The target was an addiction module antidote protein of the bacterial HigA family.

Target sequence: MMKRKPTHPGEFVREDILEEFSLSRKQLAELLGVSEKTVSELADQRRGLSPDMALRIGRFTKTNPKTWMNLQITWDLWEASTKKSASIRKVRPFVEPDLVGQS

Starting nanobody, numbered sequentially along the chain: QVQLQESGGGLVQAGGSLRLSCAASGRTISDYPMGWFRQAPGTEREFVAAIFYEDESTYYADSVKGRFTISIDKAKNTVYLQMNSLKPEDTAVYYCAAMAPSLGSGRKGYWGQGTQVTVSS

The predicted pose of the binder on its target:
């Protein structure tokens, strides 16, 4: 499914917001109306990007919050697919082709 | 696509005032939050103030709060920084920026060339 490790949304926050605009984590937290811990953990990739944060970042940057959520979804799907691939493959499709082929 | 031109810098005595202007061309500034930044020699660039186009809400760094005012003239596509009660530590090159995240496009935000503000004691 996914073979290449995607970029965590926290990397975009760190590089494209904090570093690009010389904002401290405290300053960005104040602009977004969240705790400094929330910004720091996201930027350090210790926390995922929540829908609440996607809405706040989207409003701040004039970007679609769904773009930010898609970055997180891509990361979450990659992480799950690499860690649980064997058990996920045990799930059979509802319209499994072997049923069609037996007709 | 956005080009930014700062003006209004100069030499002023402590306690004085200056108004900086940031004229934008190529595109309206409604697409981005607009900010002022500054950099003194031997220091990292620091954030000063931001303004959001739609509601004109503002945010200031603690070091300038109460002394500086960011504003926007939407008809002229221009952002201003009114600087009052200036101190020698306000001496820096001041930059205007359109705060546009690249999101993997390789493009960085849009920055002006800077205007020098020197506050003498």
């Amino acid at each position: 499914m996914m073979k290449r490790k995607p970029t965590h949304p926290g990397e975009f926050v760190r590089e494209d917001i904090l570093e690009e605009f010389s904002l401290s984590r405290k300053q960005l937290a104040e602009l977004l109306g969240v705790s400094e811990k929330t910004v720091s953990e996201l930027a350090d990739q210790r926390r995922g990007l929540s829908p609440d944060m996607a809405l706040r970042i989207g409003r701040f940057t004039k970007t679609n919050p769904k773009t930010w959520m898609n970055l997180q979804i891509t990361w979450d799907l990659w992480e799950a697919s690499t860690k649980k691939s064997a058990s996920i493959r045990k799930v059979r499709p509802f319209v499994e082709p072997d049923l069609v082929g037996q007709s | 696509q956005v080009q930014l031109q700062e003006s209004g810098g100069g030499l002023v005595q402590a306690g004085g005032s200056l108004r900086l202007s940031c004229a934008a061309s190529g595109r309206t500034i409604s697409d981005y939050p607009m900010g002022w930044f500054r950099q003194a020699p031997g220091t990292e660039r620091e954030f000063v103030a931001a303004i959001f186009y739609e509601d004109e809400s503002t945010y200031y760094a603690d070091s300038v709060k109460g002394r500086f005012t960011i504003s926007i003239d939407k008809a002229k596509n221009t952002v201003y920084l009114q600087m009052n009660s200036l101190k020698p530590e306000d001496t820096a090159v001041y930059y205007c920026a359109a705060m546009a995240p690249s999101l993997g496009s390789g493009r960085k935000g849009y920055w002006g060339q800077g205007t020098q503000v020197t506050v003498s004691s």

All structures and binding effects described here were computed, not measured.

## Mutant 1: Tyr59Asn

In the starting design, which served as the first template, CDR2 residue Tyr59 lay against target Glu30 and Leu31 and hydrogen-bonded to the glutamate. Predicted effect of Tyr59Asn on target binding: strongly unfavorable. The mutant could not be placed reliably on the target. Asparagine can form hydrogen bonds, but it probably lacked the reach and flat surface of the ring.

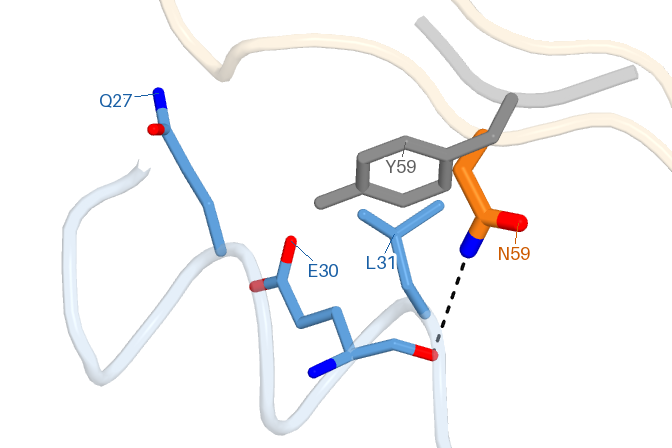
Tyr59Asn, with the old side chain in gray, the new one in orange and target Gln27, Glu30 and Leu31 in blue. These views use one predicted model apiece and draw its polar contacts as dashes; the description keeps to bonds found in a majority of the models.

## Mutant 2: Phe52Ala

Phe52, in CDR2, rested on target Leu31 and Phe60. Adding Phe52Ala to the binder was expected to make binding weaker. No dependable binding geometry emerged. A methyl group likely left these hydrophobic helix residues poorly covered.

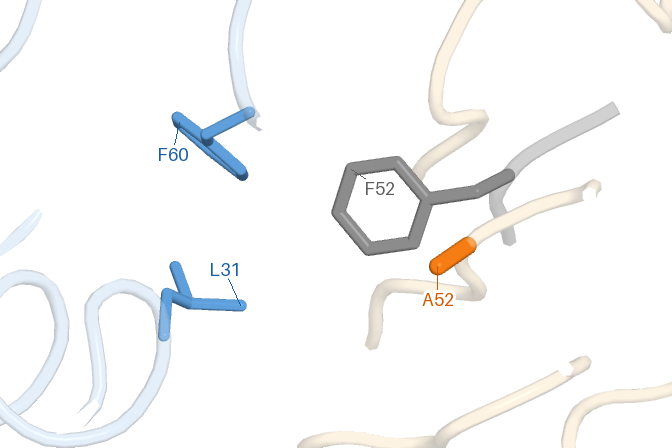
Phe52Ala beside target Leu31 and Phe60.

## Mutant 3: Gly104Asp

Gly104, in CDR3, only grazed target Phe12 and Asp16. Gly104Asp lowered this binder's predicted affinity. The new contacts were uncertain, but a carboxylate may have been repelled by target Asp16, or the loop may have needed glycine's backbone freedom.

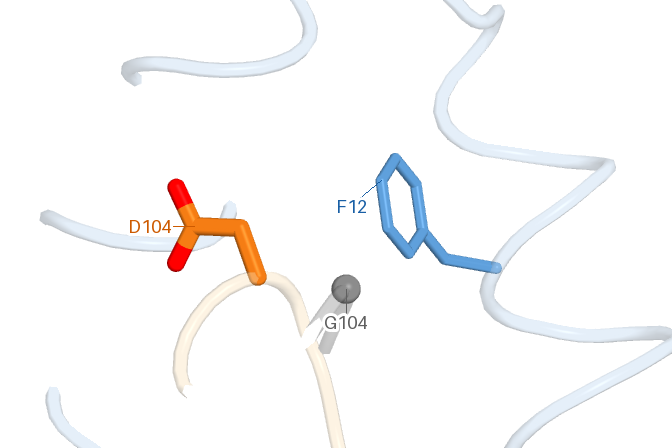
Gly104Asp near target Phe12.

## Mutant 4: Ser30Arg

Ser30, in CDR1, hydrogen-bonded through its backbone to target Lys62. When Ser30Arg was applied, computed binding went down. The arginine's position was not well defined, although a positive charge near that lysine was a plausible cause.

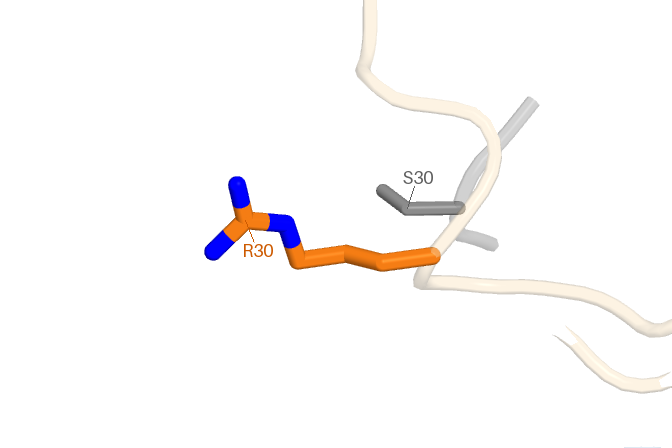
Ser30Arg, with no target residue close enough to draw.

## Mutant 5: Met99Trp/Gly109His

Both edits fell in CDR3, where Met99 leaned on target Phe21 and the Gly109 backbone hydrogen-bonded to target Glu20. The prediction for Met99Trp/Gly109His against the target: highly unfavorable. No convincing complex was obtained. Either larger side chain could have crowded the interface, and their effects could not be separated.

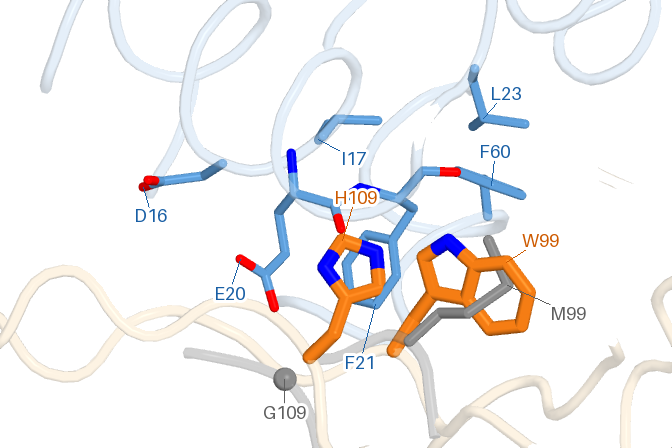
Met99Trp/Gly109His laid onto the template's pose, with target Asp16, Ile17, Glu20, Phe21, Leu23 and Phe60.

## Mutant 6: Met99Phe

Here the binder's Met99, which contacted target Phe21, was changed alone. Introducing Met99Phe was predicted to weaken binding. The mutant's placement was unreliable. Phenylalanine kept the site hydrophobic, so the loss suggested that a rigid ring fitted less well than methionine's slim, flexible chain.

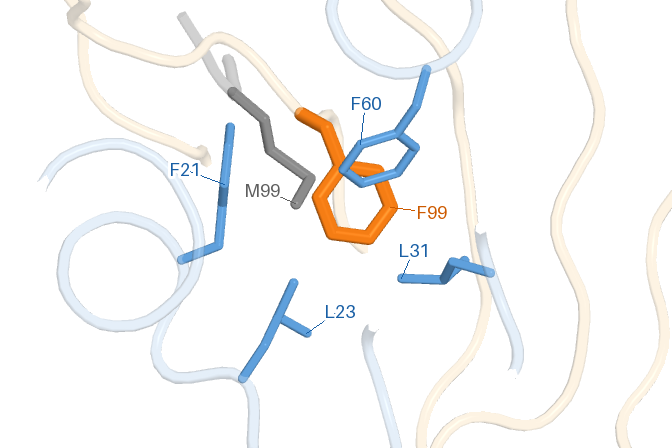
Met99Phe among target Phe21, Leu23, Leu31 and Phe60.

## Mutant 7: Thr28Ile

Thr28, in CDR1, had no consistent contact with the target. Thr28Ile raised the binder's modelled affinity, and this mutant became the template. Isoleucine made no lasting contact either, so the interface did not explain the gain.

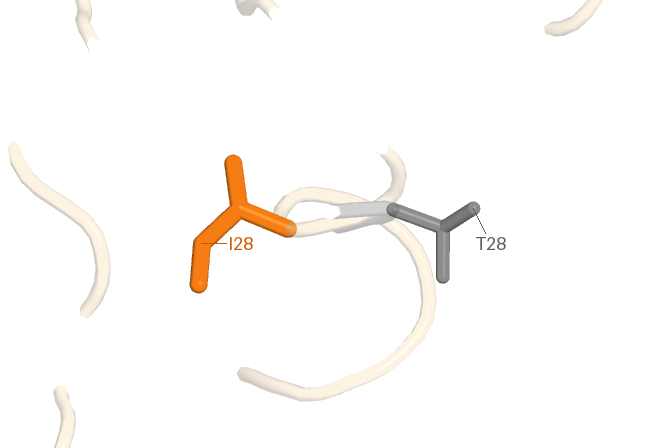
Thr28Ile, with no target residue within drawing range.

## Mutant 8: Ala98Leu

Ala98, at the start of CDR3, brushed target Phe21. With Ala98Leu applied, predicted binding stayed about flat, and the edit was not kept. Leucine touched that ring just as lightly. Elsewhere, binder Tyr32 settled against target Lys62 and the binder's Ser102 backbone hydrogen-bonded to target Glu20, while binder Ser30 lost its bond to the lysine. The extra bulk seemed tolerated without being useful.

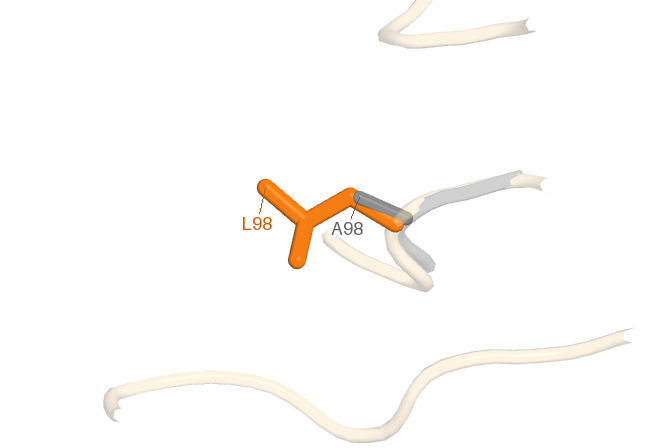
Ala98Leu, with no target residue near enough to show.

## Mutant 9: Tyr59Phe/Gly109Tyr

In the template, Tyr59 covered target Gln27, Glu30 and Leu31 and hydrogen-bonded to the glutamate, while the binder's Gly109 backbone bonded to target Glu20. Computed effect of Tyr59Phe/Gly109Tyr on binding: very unfavorable. The bound arrangement was unresolved. The missing hydroxyl in CDR2, the new bulk in CDR3 or both could have been responsible.

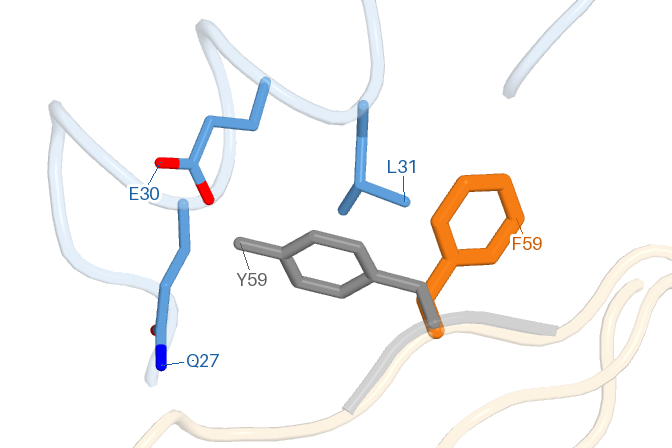
The Tyr59Phe edit laid onto the template's pose, beside target Gln27, Glu30 and Leu31.

## Mutant 10: Leu103Asn

Leu103, in CDR3, sat against target Trp68 and made a backbone hydrogen bond to target Asp16. Adding Leu103Asn was expected to make binding much weaker. No trustworthy pose was found. Asparagine is close to leucine in size, so the likely problem was a polar amide at a site suited to hydrocarbon.

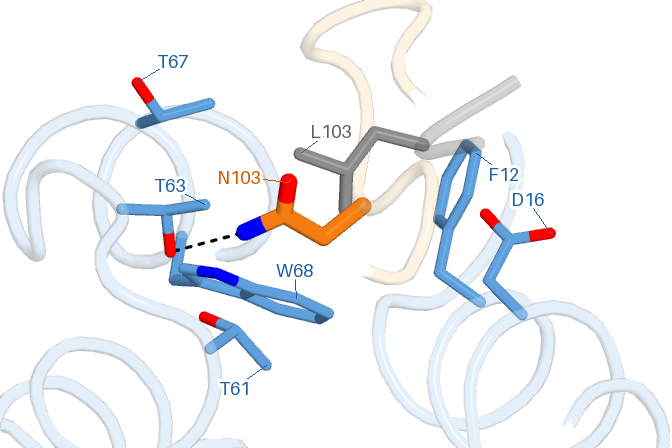
Leu103Asn with target Phe12, Asp16, Thr61, Thr63, Thr67 and Trp68.

## Mutant 11: Phe52Val

Valine replaced the binder's Phe52 ring, which lay on target Leu31 and Phe60. Phe52Val sharply lowered predicted affinity. Its contacts could not be assigned with confidence. Like alanine, valine was probably too short to cover the patch, and its branching next to the backbone may have added a further cost.

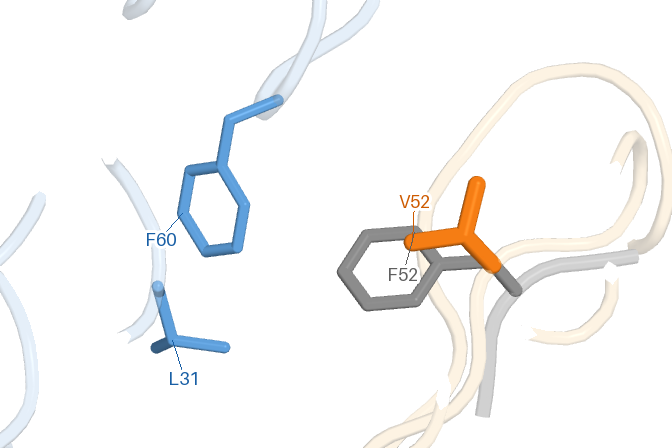
Phe52Val facing target Leu31 and Phe60.

## Mutant 12: Tyr59Gln

The binder's Tyr59 stretched along target Gln27, Glu30 and Leu31, hydrogen-bonding to the glutamate. When Tyr59Gln was applied, modelled binding fell steeply. No clear binding mode remained. Glutamine is longer than asparagine but also fared badly, suggesting that an amide could not stand in for the aromatic side chain.

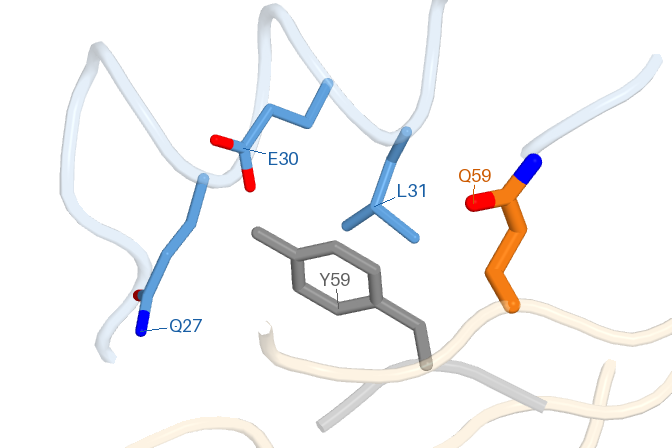
Tyr59Gln alongside target Gln27, Glu30 and Leu31.

## Mutant 13: Asp31Lys/Ala98Val

Asp31 in CDR1 made glancing contact with target Lys62, as did Ala98 in CDR3 with target Phe21. The prediction for Asp31Lys/Ala98Val against the target: favorable. Both edits joined Thr28Ile in the template.

The new side chains still only skimmed the same partners. Binder Tyr32 gained contact with target Lys62, the binder's Ser102 backbone bonded to target Glu20, and binder Ser30 lost its bond to the lysine. The same shifts had accompanied Ala98Leu without benefit, so they did not explain the gain, and neither edit could be credited alone.

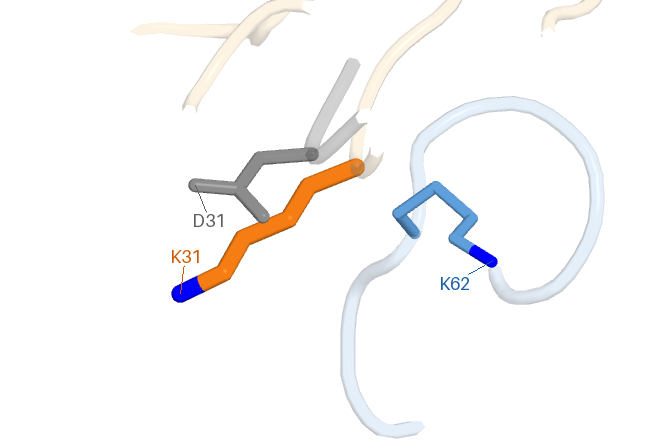
The Asp31Lys edit near target Lys62.

## Mutant 14: Phe52Arg

In the new template, Phe52 still pressed against target Leu31 and Phe60. Putting Phe52Arg into the binder was predicted to make binding weaker. The arginine ended up near target Arg59, and binder Glu54 gained a salt bridge to target Lys62. Lost hydrophobic contact and repulsion between the arginines probably outweighed that bridge.

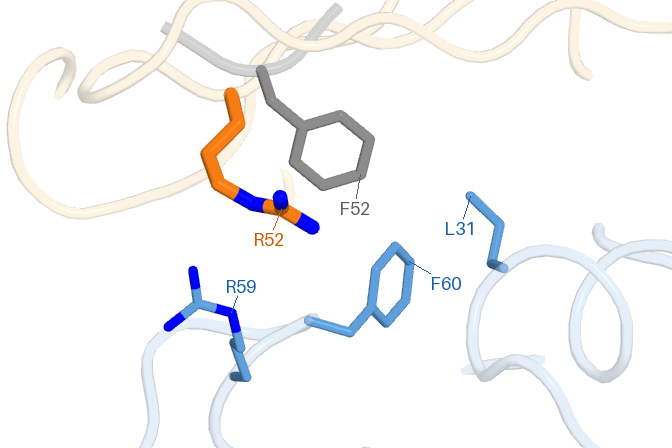
Phe52Arg with target Leu31, Arg59 and Phe60.

## Mutant 15: Ala100Gly

Ala100, in CDR3, lightly touched target Glu20 and Phe21. Ala100Gly greatly reduced the binder's computed affinity. The complex was poorly defined, and such marginal contacts hardly accounted for the loss. Glycine may have loosened the loop that presented binder Met99 and Leu103.

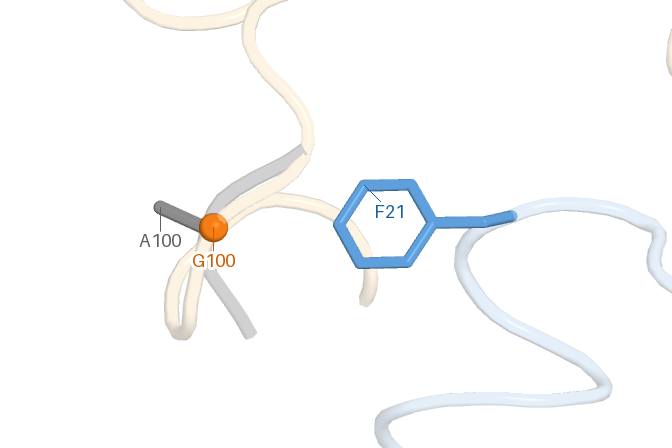
Ala100Gly laid onto the template's pose, near target Phe21.

## Mutant 16: Met99Ile

Isoleucine replaced the binder's Met99, which nestled against target Phe21. With Met99Ile applied, predicted binding dropped substantially. Isoleucine kept that contact, but binder Ser102 lost its hydrogen bonding to target Glu20. Binder Phe47 gained a backbone-to-backbone hydrogen bond with target Ser22, and binder Glu54 a salt bridge with target Lys62. The branched side chain may have shifted how CDR3 was seated, again suggesting that hydrophobicity alone was not enough.

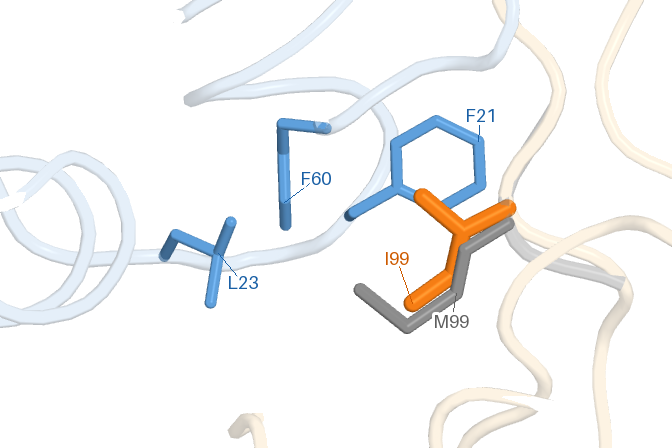
Met99Ile among target Phe21, Leu23 and Phe60.

## Mutant 17: Ala100Tyr

The binder's Ala100 was in faint contact with target Glu20 and Phe21. Modelled effect of Ala100Tyr on target binding: unfavorable. Tyrosine also reached target Thr61 and Thr63, but all its contacts stayed marginal, and binder Glu54 gained a salt bridge to target Lys62. Together with the glycine result, this suggested that alanine supported the loop's shape without crowding it.

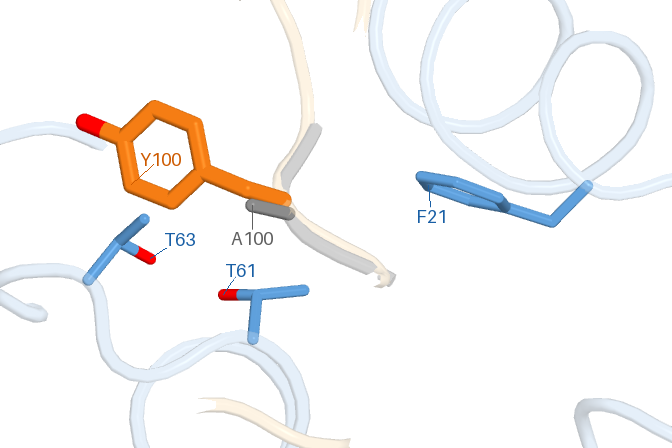
Ala100Tyr near target Phe21, Thr61 and Thr63.

## Mutant 18: Met99Lys

Lysine took the place of the binder's Met99, next to target Phe21. Adding Met99Lys was expected to make binding far weaker. The mutant found no reliable position on the target. Lysine is unbranched and flexible like methionine, so the probable cost was bringing a charge into a nonpolar site.

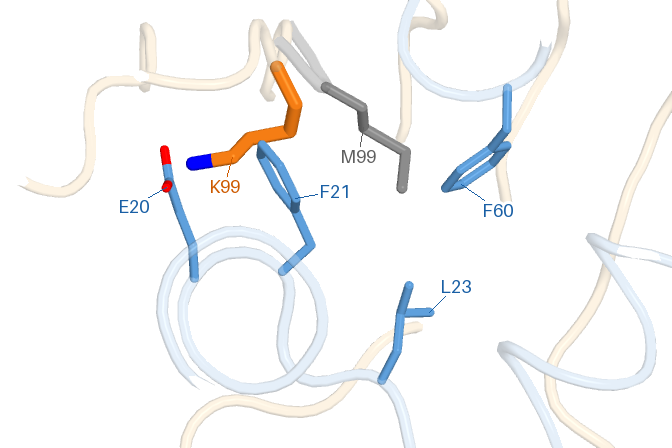
Met99Lys laid onto the template's pose, with target Glu20, Phe21, Leu23 and Phe60.

## Mutant 19: Tyr32Gln

Tyr32, in CDR1, lay against target Lys62. Tyr32Gln raised this binder's predicted affinity and was kept. Glutamine preserved the lysine contact and added a hydrogen bond to the backbone of target Thr61, a residue that binder Pro33 now also touched. Binder Ser102 moved its hydrogen bonding from target Glu20 to target Asp16, binder Trp111 bonded to target Glu20, and binder Asp62 lost its salt bridge with target Lys26. The slimmer amide probably let CDR1 fit more closely at the end of the target helix.

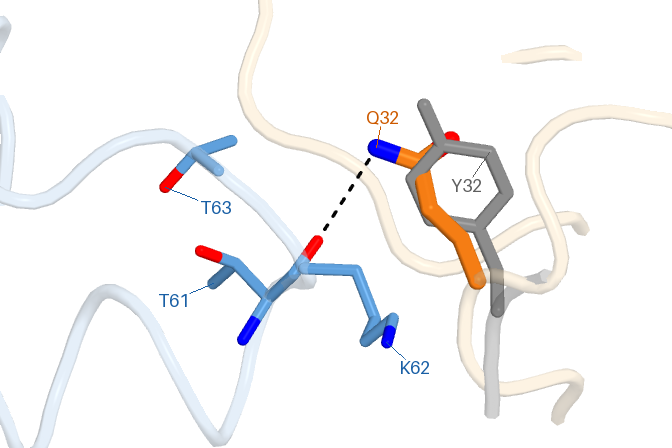
Tyr32Gln beside target Thr61, Lys62 and Thr63.

## Final design

The best design was mutant 19, which carried Thr28Ile/Asp31Lys/Tyr32Gln/Ala98Val. It was predicted to bind far better than the starting nanobody, and its interface was modelled with moderate confidence.

Final sequence: QVQLQESGGGLVQAGGSLRLSCAASGRIISKQPMGWFRQAPGTEREFVAAIFYEDESTYYADSVKGRFTISIDKAKNTVYLQMNSLKPEDTAVYYCAVMAPSLGSGRKGYWGQGTQVTVSS

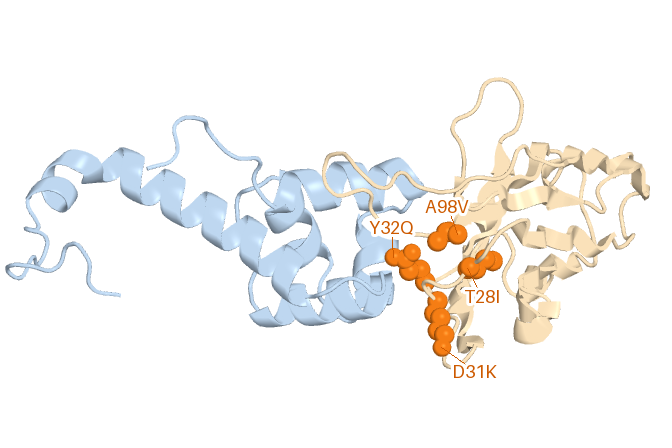
The whole final complex, with the target in pale blue, the binder in pale orange and side chains that differ from the start as orange spheres.

## What the target wanted from a binder

The predictions favored keeping the binder's hydrophobic contacts intact. Position 52 did best with phenylalanine over target Leu31 and Phe60, and position 59 with tyrosine, which offered both a ring and a hydrogen bond to target Glu30. In CDR3, they favored flexible, uncharged Met99 against target Phe21, a small alanine at binder position 100, and nonpolar Leu103 against target Phe12 and Trp68. Binder Phe37 and Trp111 also met target Phe21, binder Phe47 met target Leu23, and binder Pro101 lay among target Asp16, Thr61, Thr63 and Trp68, although these binder positions were never varied.

The predicted gains came from around this core: a glutamine at binder position 32 that reached the target backbone, along with Thr28Ile and the Asp31Lys/Ala98Val pair, whose benefits the contacts did not explain. The predictions argued against shrinking Phe52, replacing Tyr59 or Leu103 with an amide, putting a ring, branch or charge at position 99, and moving position 100 to glycine or a bulky residue. They also disfavored new charges that might clash with the target's, namely arginine at binder position 30 or 52 and aspartate at 104, although lysine at binder position 31 was accommodated near target Lys62.